The starting design is a 114-residue nanobody directed at an acyl-CoA thioesterase from Pelagicoccus. Its structures and binding outcomes all come from computation, with nothing measured. Numbering runs sequentially along each chain, not by an antibody scheme.

Target: MDNYKLVHPGHLNHHGFLFGGNMLKWVDEYAYIAACADFPNQLFVTVAMDQLQFRKRVRSGEILRFRSLLADRGKSSVRYSVAVTREKASGEHEEIFATHISYVCVDETGEKKLLPRDVVPAVSRNESPVTG

Starting nanobody: QVQLVESGGGLVQVGGSLRLSCVVSGSTSFIGLMGWYRQAPGKRREMVADIYNFDKTNYAGSVKGRFTISRDNAKKTSYLQMNNVKPEDTGVYYCRLLLFDDYWGQGTQVTVSS

The two are predicted to dock like this:
Amino acid sequence: MDNYKLVHPGHLNHHGFLFGGNMLKWVDEYAYIAACADFPNQLFVTVAMDQLQFRKRVRSGEILRFRSLLADRGKSSVRYSVAVTREKASGEHEEIFATHISYVCVDETGEKKLLPRDVVPAVSRNESPVTG
Amino acid sequence: QVQLVESGGGLVQVGGSLRLSCVVSGSTSFIGLMGWYRQAPGKRREMVADIYNFDKTNYAGSVKGRFTISRDNAKKTSYLQMNNVKPEDTGVYYCRLLLFDDYWGQGTQVTVSS
């Protein structure tokens, strides 16, 4: 699943670069949306973010693409890869950040539950529309 | 090595207020689902409130409008604000953290006196 963010001045530190905290917040939000789309009618809890790769700085006016892909699944958990790229005027995609994020599936009372076995992830549906 | 420590329990009069705190320590840099559960004598442990992704909250029907869960991610701390307490709120209150596994605190006693 691809999601996009336009970076505004309010997202920046005093050096004019994107706060790492805003990057991590957007990564979590967009990967969570991907998980809900891949596994409809499920509740997820963010439980880990690892393999953080801060590659490039980001400034105001830049457009970021967040590509979230299902990388692994357990009985009650899913792990997503997130690659964040800068959309350049040339049409190039420059990788600026990457991570993996994990979710645990819960019921309405917050108890861990099994994922439905027959749910087909939406990953293959999201790869065709994005030019790169 | 993840540890949860509750504080703020004690004696409170009916209709009064009390604030519970739970501090998470250990190597975790992530706060998953943080919750408060309670157990009255001779009863099963029940969910009181939880808070998770994007500060979404859930409450047991018996505490809605009286209790508020919140958290401070920088301090790795969960709070339960208990207002207008009732005798049925008496029990041991446990902090919970759900990551891949469940973690529980030792519990703190809340006693509502008439």

The nanobody sits along a target strand. Leu33 of CDR1 rests on target Val45, while Asn53 and Phe54 of CDR2 reach the strand and a nearby helix. In CDR3, Leu99 and Phe100 cover target Val47, and Arg96 pairs with target Glu111 in a loop, close to the nanobody's like-charged Asp102. Framework Tyr37 hydrogen-bonds to the backbone of target Thr109. This design is the first baseline, and a mutant replaces the baseline only by improving on it.

## Mutant 1: R96H

R96H renders the nanobody far less potent in predicted binding. Arg96 forms a salt bridge with target Glu111 and a hydrogen bond to the Gly110 backbone, whereas the mutant has no reliable pose. Histidine, shorter and mostly neutral, probably cannot supply both interactions.

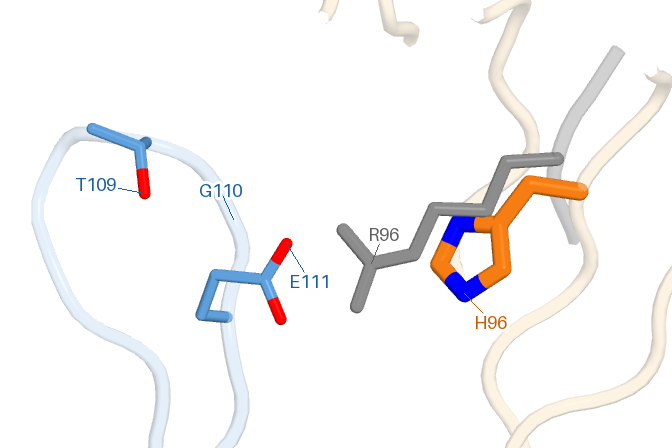
R96H near target Thr109, Gly110 and Glu111, with the old side chain gray, the new one orange and target residues blue. These views use one predicted model apiece and draw its polar contacts as dashes; the text counts only contacts that most of the models share.

## Mutant 2: F30H

The computed binding call for F30H is essentially no change. Neither ring at this CDR1 position keeps steady contact with the target, which plausibly explains the tolerance. Phe30 stays.

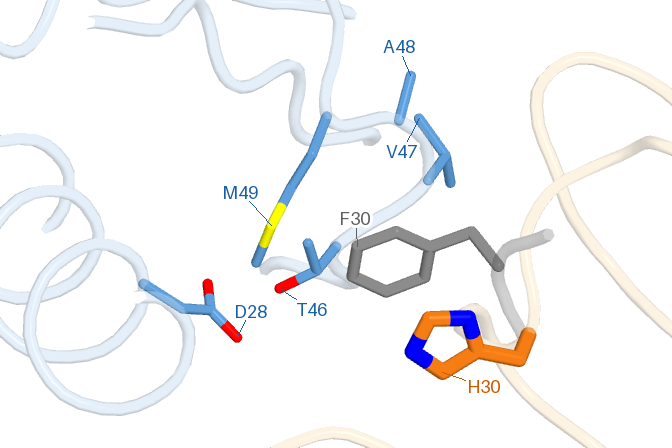
F30H with target Asp28 and Thr46 through Met49.

## Mutant 3: L33F/R96I

The bottom line on L33F/R96I is much poorer predicted binding. Leu33, which rests on target Val45, becomes bulkier, and isoleucine cannot form the polar bonds of Arg96. No dependable pose emerges, and either change could be responsible.

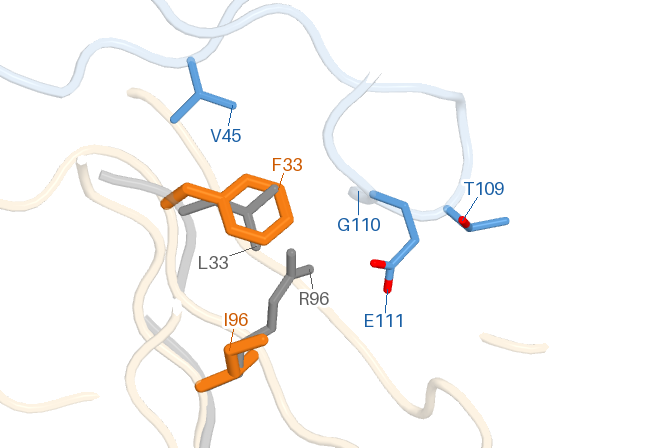
L33F/R96I overlaid on the earlier pose, with target Val45, Gly110 and Glu111.

## Mutant 4: F54K

Next to the baseline, F54K is predicted to bind far worse. Phe54 lies against Asp28, Glu29 and Tyr32 of the target helix. Lysine might seem suited to the two acids, yet the mutant cannot be placed with confidence, suggesting that this patch rewards a flat ring over a complementary charge.

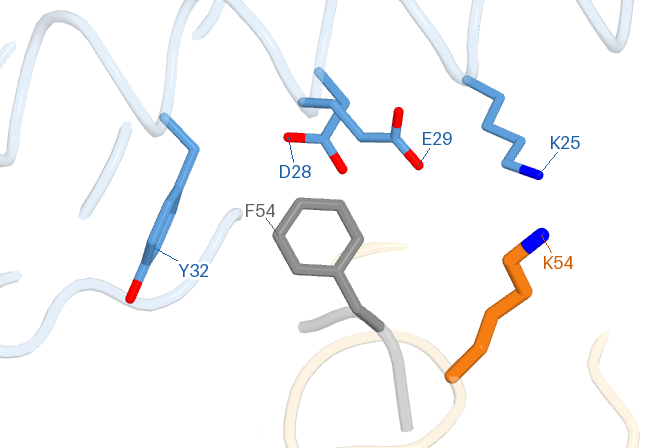
F54K overlaid on the earlier pose, with target Lys25, Asp28, Glu29 and Tyr32.

## Mutant 5: L33V/F54I

Modelled binding after L33V/F54I is far below that of the baseline. Both positions stay hydrophobic but shrink, and the docking becomes uncertain. Valine may fall short of target Val45, or isoleucine may cover the helix poorly.

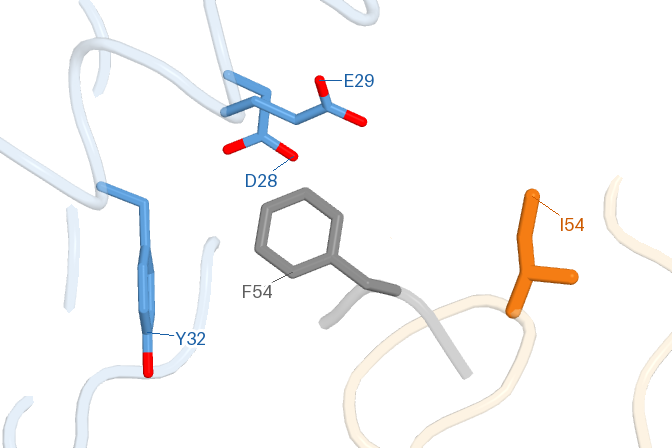
F54I overlaid on the earlier pose, with target Asp28, Glu29 and Tyr32.

## Mutant 6: K56R

With K56R, predicted binding rises. Lys56 in CDR2 has no lasting target contact, while Arg56 just grazes target Tyr32 and Leu43. Its broad guanidinium group may add a little packing at the rim, though such light contact hardly accounts for the gain. This mutant becomes the baseline.

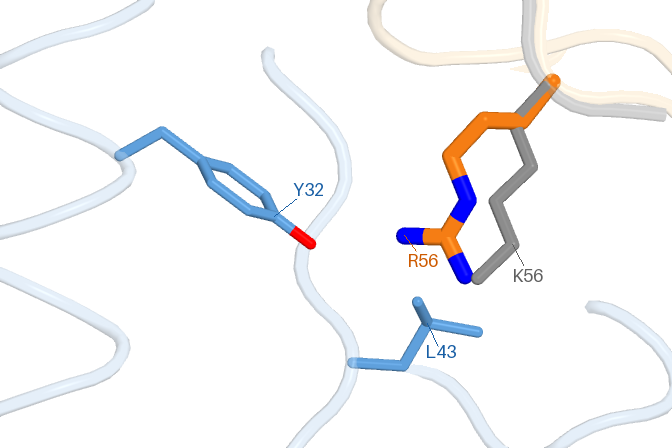
K56R with target Tyr32 and Leu43.

## Mutant 7: Y52F/F54V

Y52F/F54V leaves the nanobody much less potent in modelled binding. In the baseline, Tyr52 of CDR2 leans on target Leu43 and Phe54 on the helix; the mutant finds no clear pose. Losing the Phe54 ring seems more disruptive than losing a hydroxyl, but the two effects are not separated.

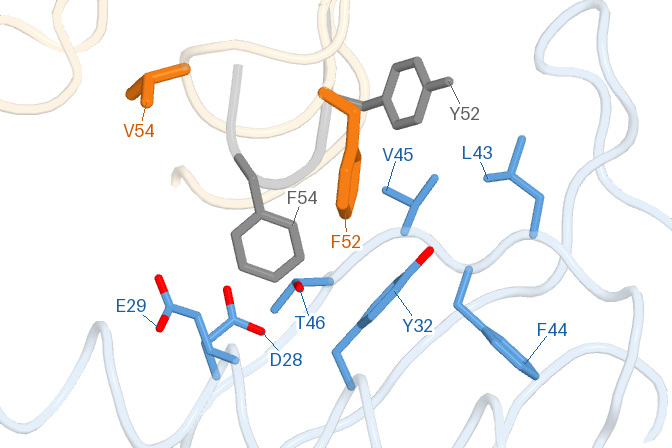
Y52F/F54V overlaid on the earlier pose, with target Asp28, Glu29, Tyr32 and Leu43.

## Mutant 8: Y52A/F54W

The predicted call for Y52A/F54W is a large loss, with no trustworthy pose. Alanine removes the ring that meets target Leu43, and tryptophan may be too large for the helix patch. Keeping position 54 aromatic is not enough in this combination.

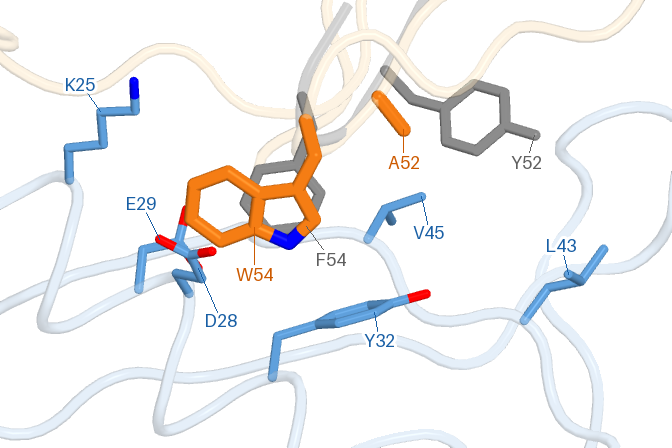
Y52A/F54W with target Asp28, Glu29, Tyr32, Leu43 and Val45.

## Mutant 9: F54N/N58K

For F54N/N58K, the computed bottom line is much poorer binding. A small polar amide replaces the ring on the helix, and lysine replaces Asn58, which hydrogen-bonds to the backbone of target Glu108. The pose is unresolved, and either loss could contribute.

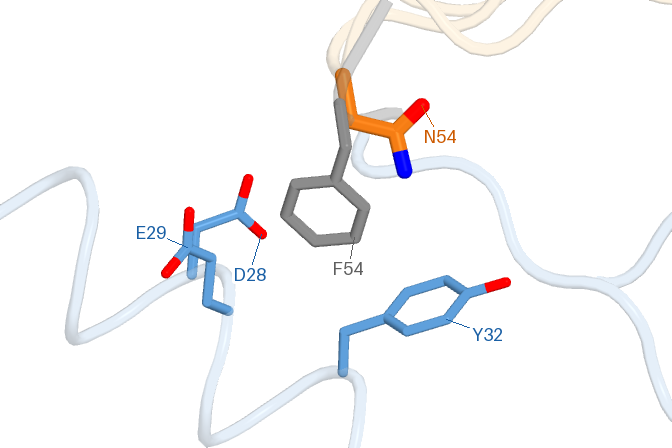
F54N with target Asp28, Glu29 and Tyr32.

## Mutant 10: L99F

Compared with the baseline, L99F is expected to bind far worse. Leu99 packs against target Val47, but the mutant has no convincing placement. A rigid ring may crowd a spot that neighboring Phe100 already shares.

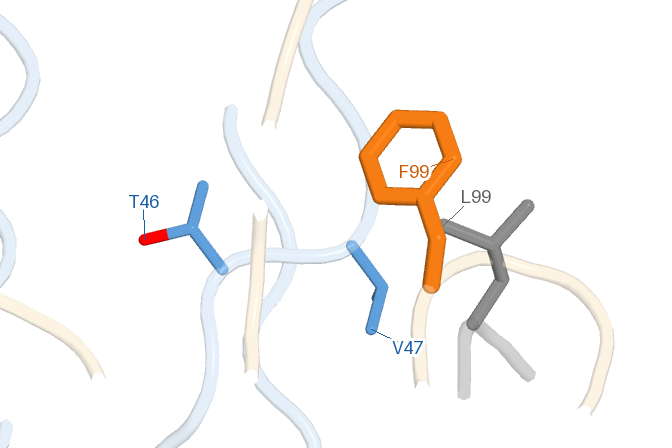
L99F with target Thr46 and Val47.

## Mutant 11: I31H/F100T

Predicted binding after I31H/F100T is worse than that of the baseline. Ile31 in CDR1 covers target Thr46, Val47 and Ala48, whereas His31 touches only Thr46. Thr100 keeps the backbone hydrogen bond to target Lys112 but loses the packing of Phe100 on Val47, Ala48, Ser77 and Ser102. The combined loss of nonpolar cover likely explains the decline.

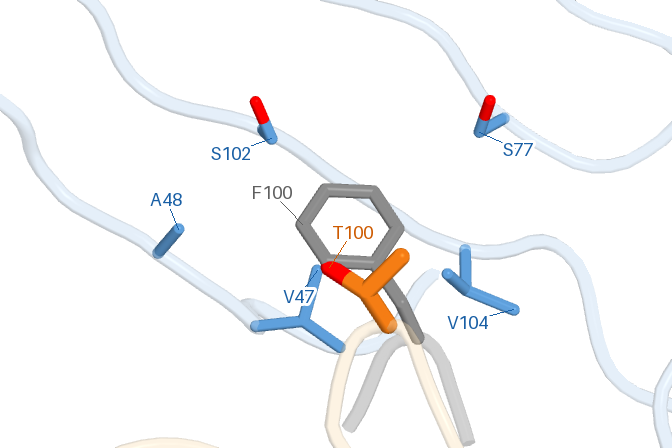
F100T with target Val47, Ala48, Ser77, Ser102 and Val104.

## Mutant 12: N53F

Given N53F, modelled binding drops sharply. Asn53 hydrogen-bonds to the backbone of target Phe44 and Thr46 and to the Thr46 side chain, and packs against Tyr32 and Val45. Phe53 holds no steady contact.

The rest of the interface shifts too: Phe54 leaves target Glu29 and Tyr32 for Leu24 and Lys25, Tyr52 picks up target Val45, and the Arg96 salt bridge breaks. The small amide appears to hold the nanobody in register.

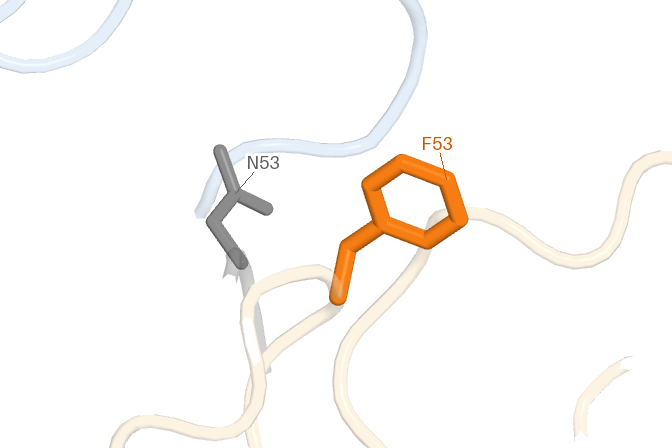
N53F with the old nanobody overlaid on the new pose, and no target residue near enough to draw.

## Mutant 13: L33P

L33P makes the nanobody far less potent in predicted binding. Leu33 rests on target Val45, while the proline mutant lacks a reliable pose. Proline has less reach and constrains the backbone, which may also disturb the hydrogen bond from neighboring Gly32 to target Thr46.

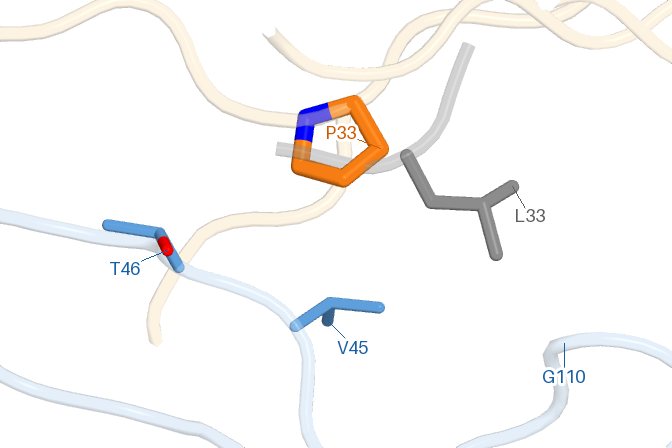
L33P with target Val45, Thr46 and Gly110.

## Mutant 14: R96Y

The modelled call for R96Y is a large loss. Tyr96 has no stable target contact, giving up the bonds to Gly110 and Glu111. Leu33 gains packing on target Gly110, Tyr52 gains target Val45, and Asp102 moves clear of Glu111, but these do not compensate. As with histidine, the missing long, positive side chain is the likely cause.

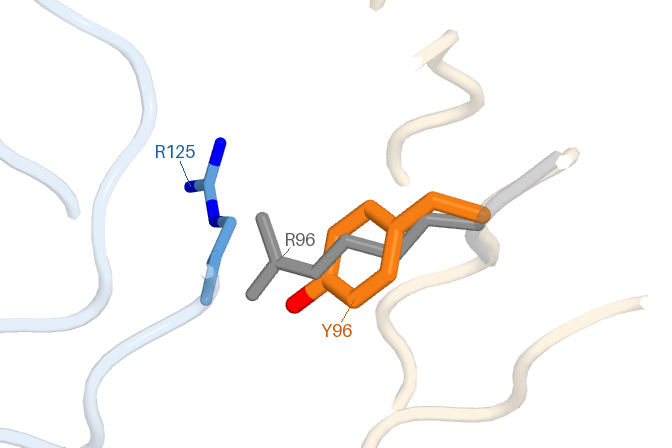
R96Y with the old nanobody overlaid on the new pose, beside target Arg125.

## Mutant 15: M34V/L99K

The bottom line on M34V/L99K is improved predicted binding. Position 34 in CDR1 makes no steady target contact with either side chain. Lys99 trades the packing of leucine on target Val47 for a hydrogen bond to its backbone, while Asn53 shifts its packing from target Tyr32 to Thr46.

Flexible lysine may suit the strand where rigid phenylalanine does not, although Val34 could also help indirectly. Both changes enter the baseline.

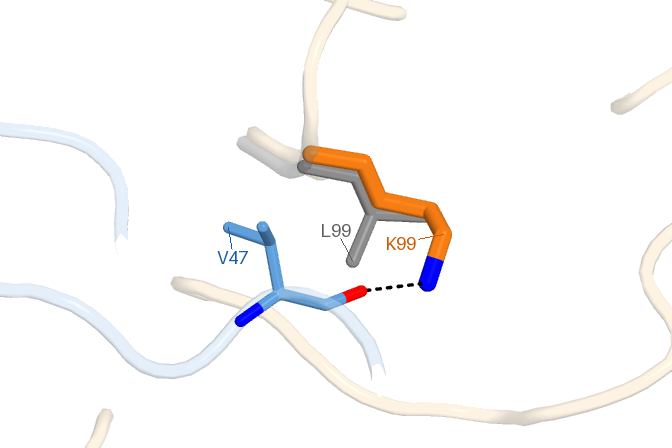
L99K with target Val47.

## Mutant 16: G32Y

Next to the baseline, G32Y is predicted to bind far worse. Gly32 in CDR1 makes a backbone-to-backbone hydrogen bond with target Thr46, which the tyrosine merely packs against. Ile31 loses target Val47, and Asn53 loses its bond to Phe44 and its packing on Thr46. The added bulk probably pushes the loops off the strand.

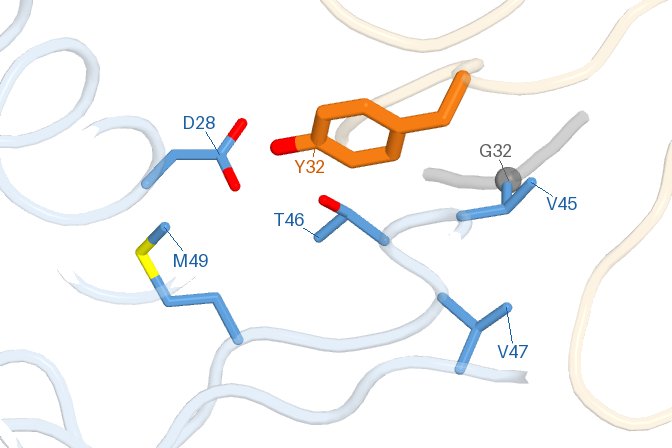
G32Y with target Asp28, Val45, Thr46, Val47 and Met49.

## The final design

The best design carries M34V/K56R/L99K. It is predicted to bind far better than the start, with moderate confidence in its interface.

Final nanobody: QVQLVESGGGLVQVGGSLRLSCVVSGSTSFIGLVGWYRQAPGKRREMVADIYNFDRTNYAGSVKGRFTISRDNAKKTSYLQMNNVKPEDTGVYYCRLLKFDDYWGQGTQVTVSS

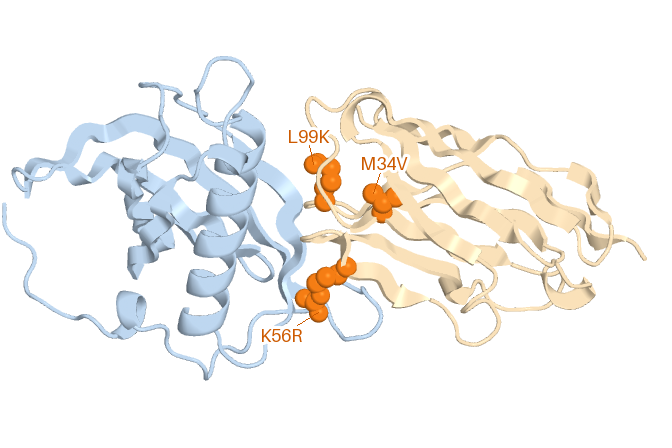
The final complex, with the target pale blue, the nanobody pale orange and changed side chains as orange spheres.

The predictions favor a close approach to the target strand from Phe44 to Ala48. Nanobody Gly32, Asn53 and Lys99 hydrogen-bond to its backbone, while Ile31, Leu33 and Phe100 provide nonpolar cover. On either side, the target helix favors a phenyl ring at position 54, and the Gly110–Glu111 loop favors a long, positive arginine at 96. Arginine is also preferred over lysine at peripheral position 56, and position 30 accepts either ring tried.

The predictions disfavor aromatic bulk at 32, 53 and 99, proline at 33, smaller or more polar residues at 31 and 100 together, and every tested replacement of Phe54 or Arg96, though several of those came paired with another change.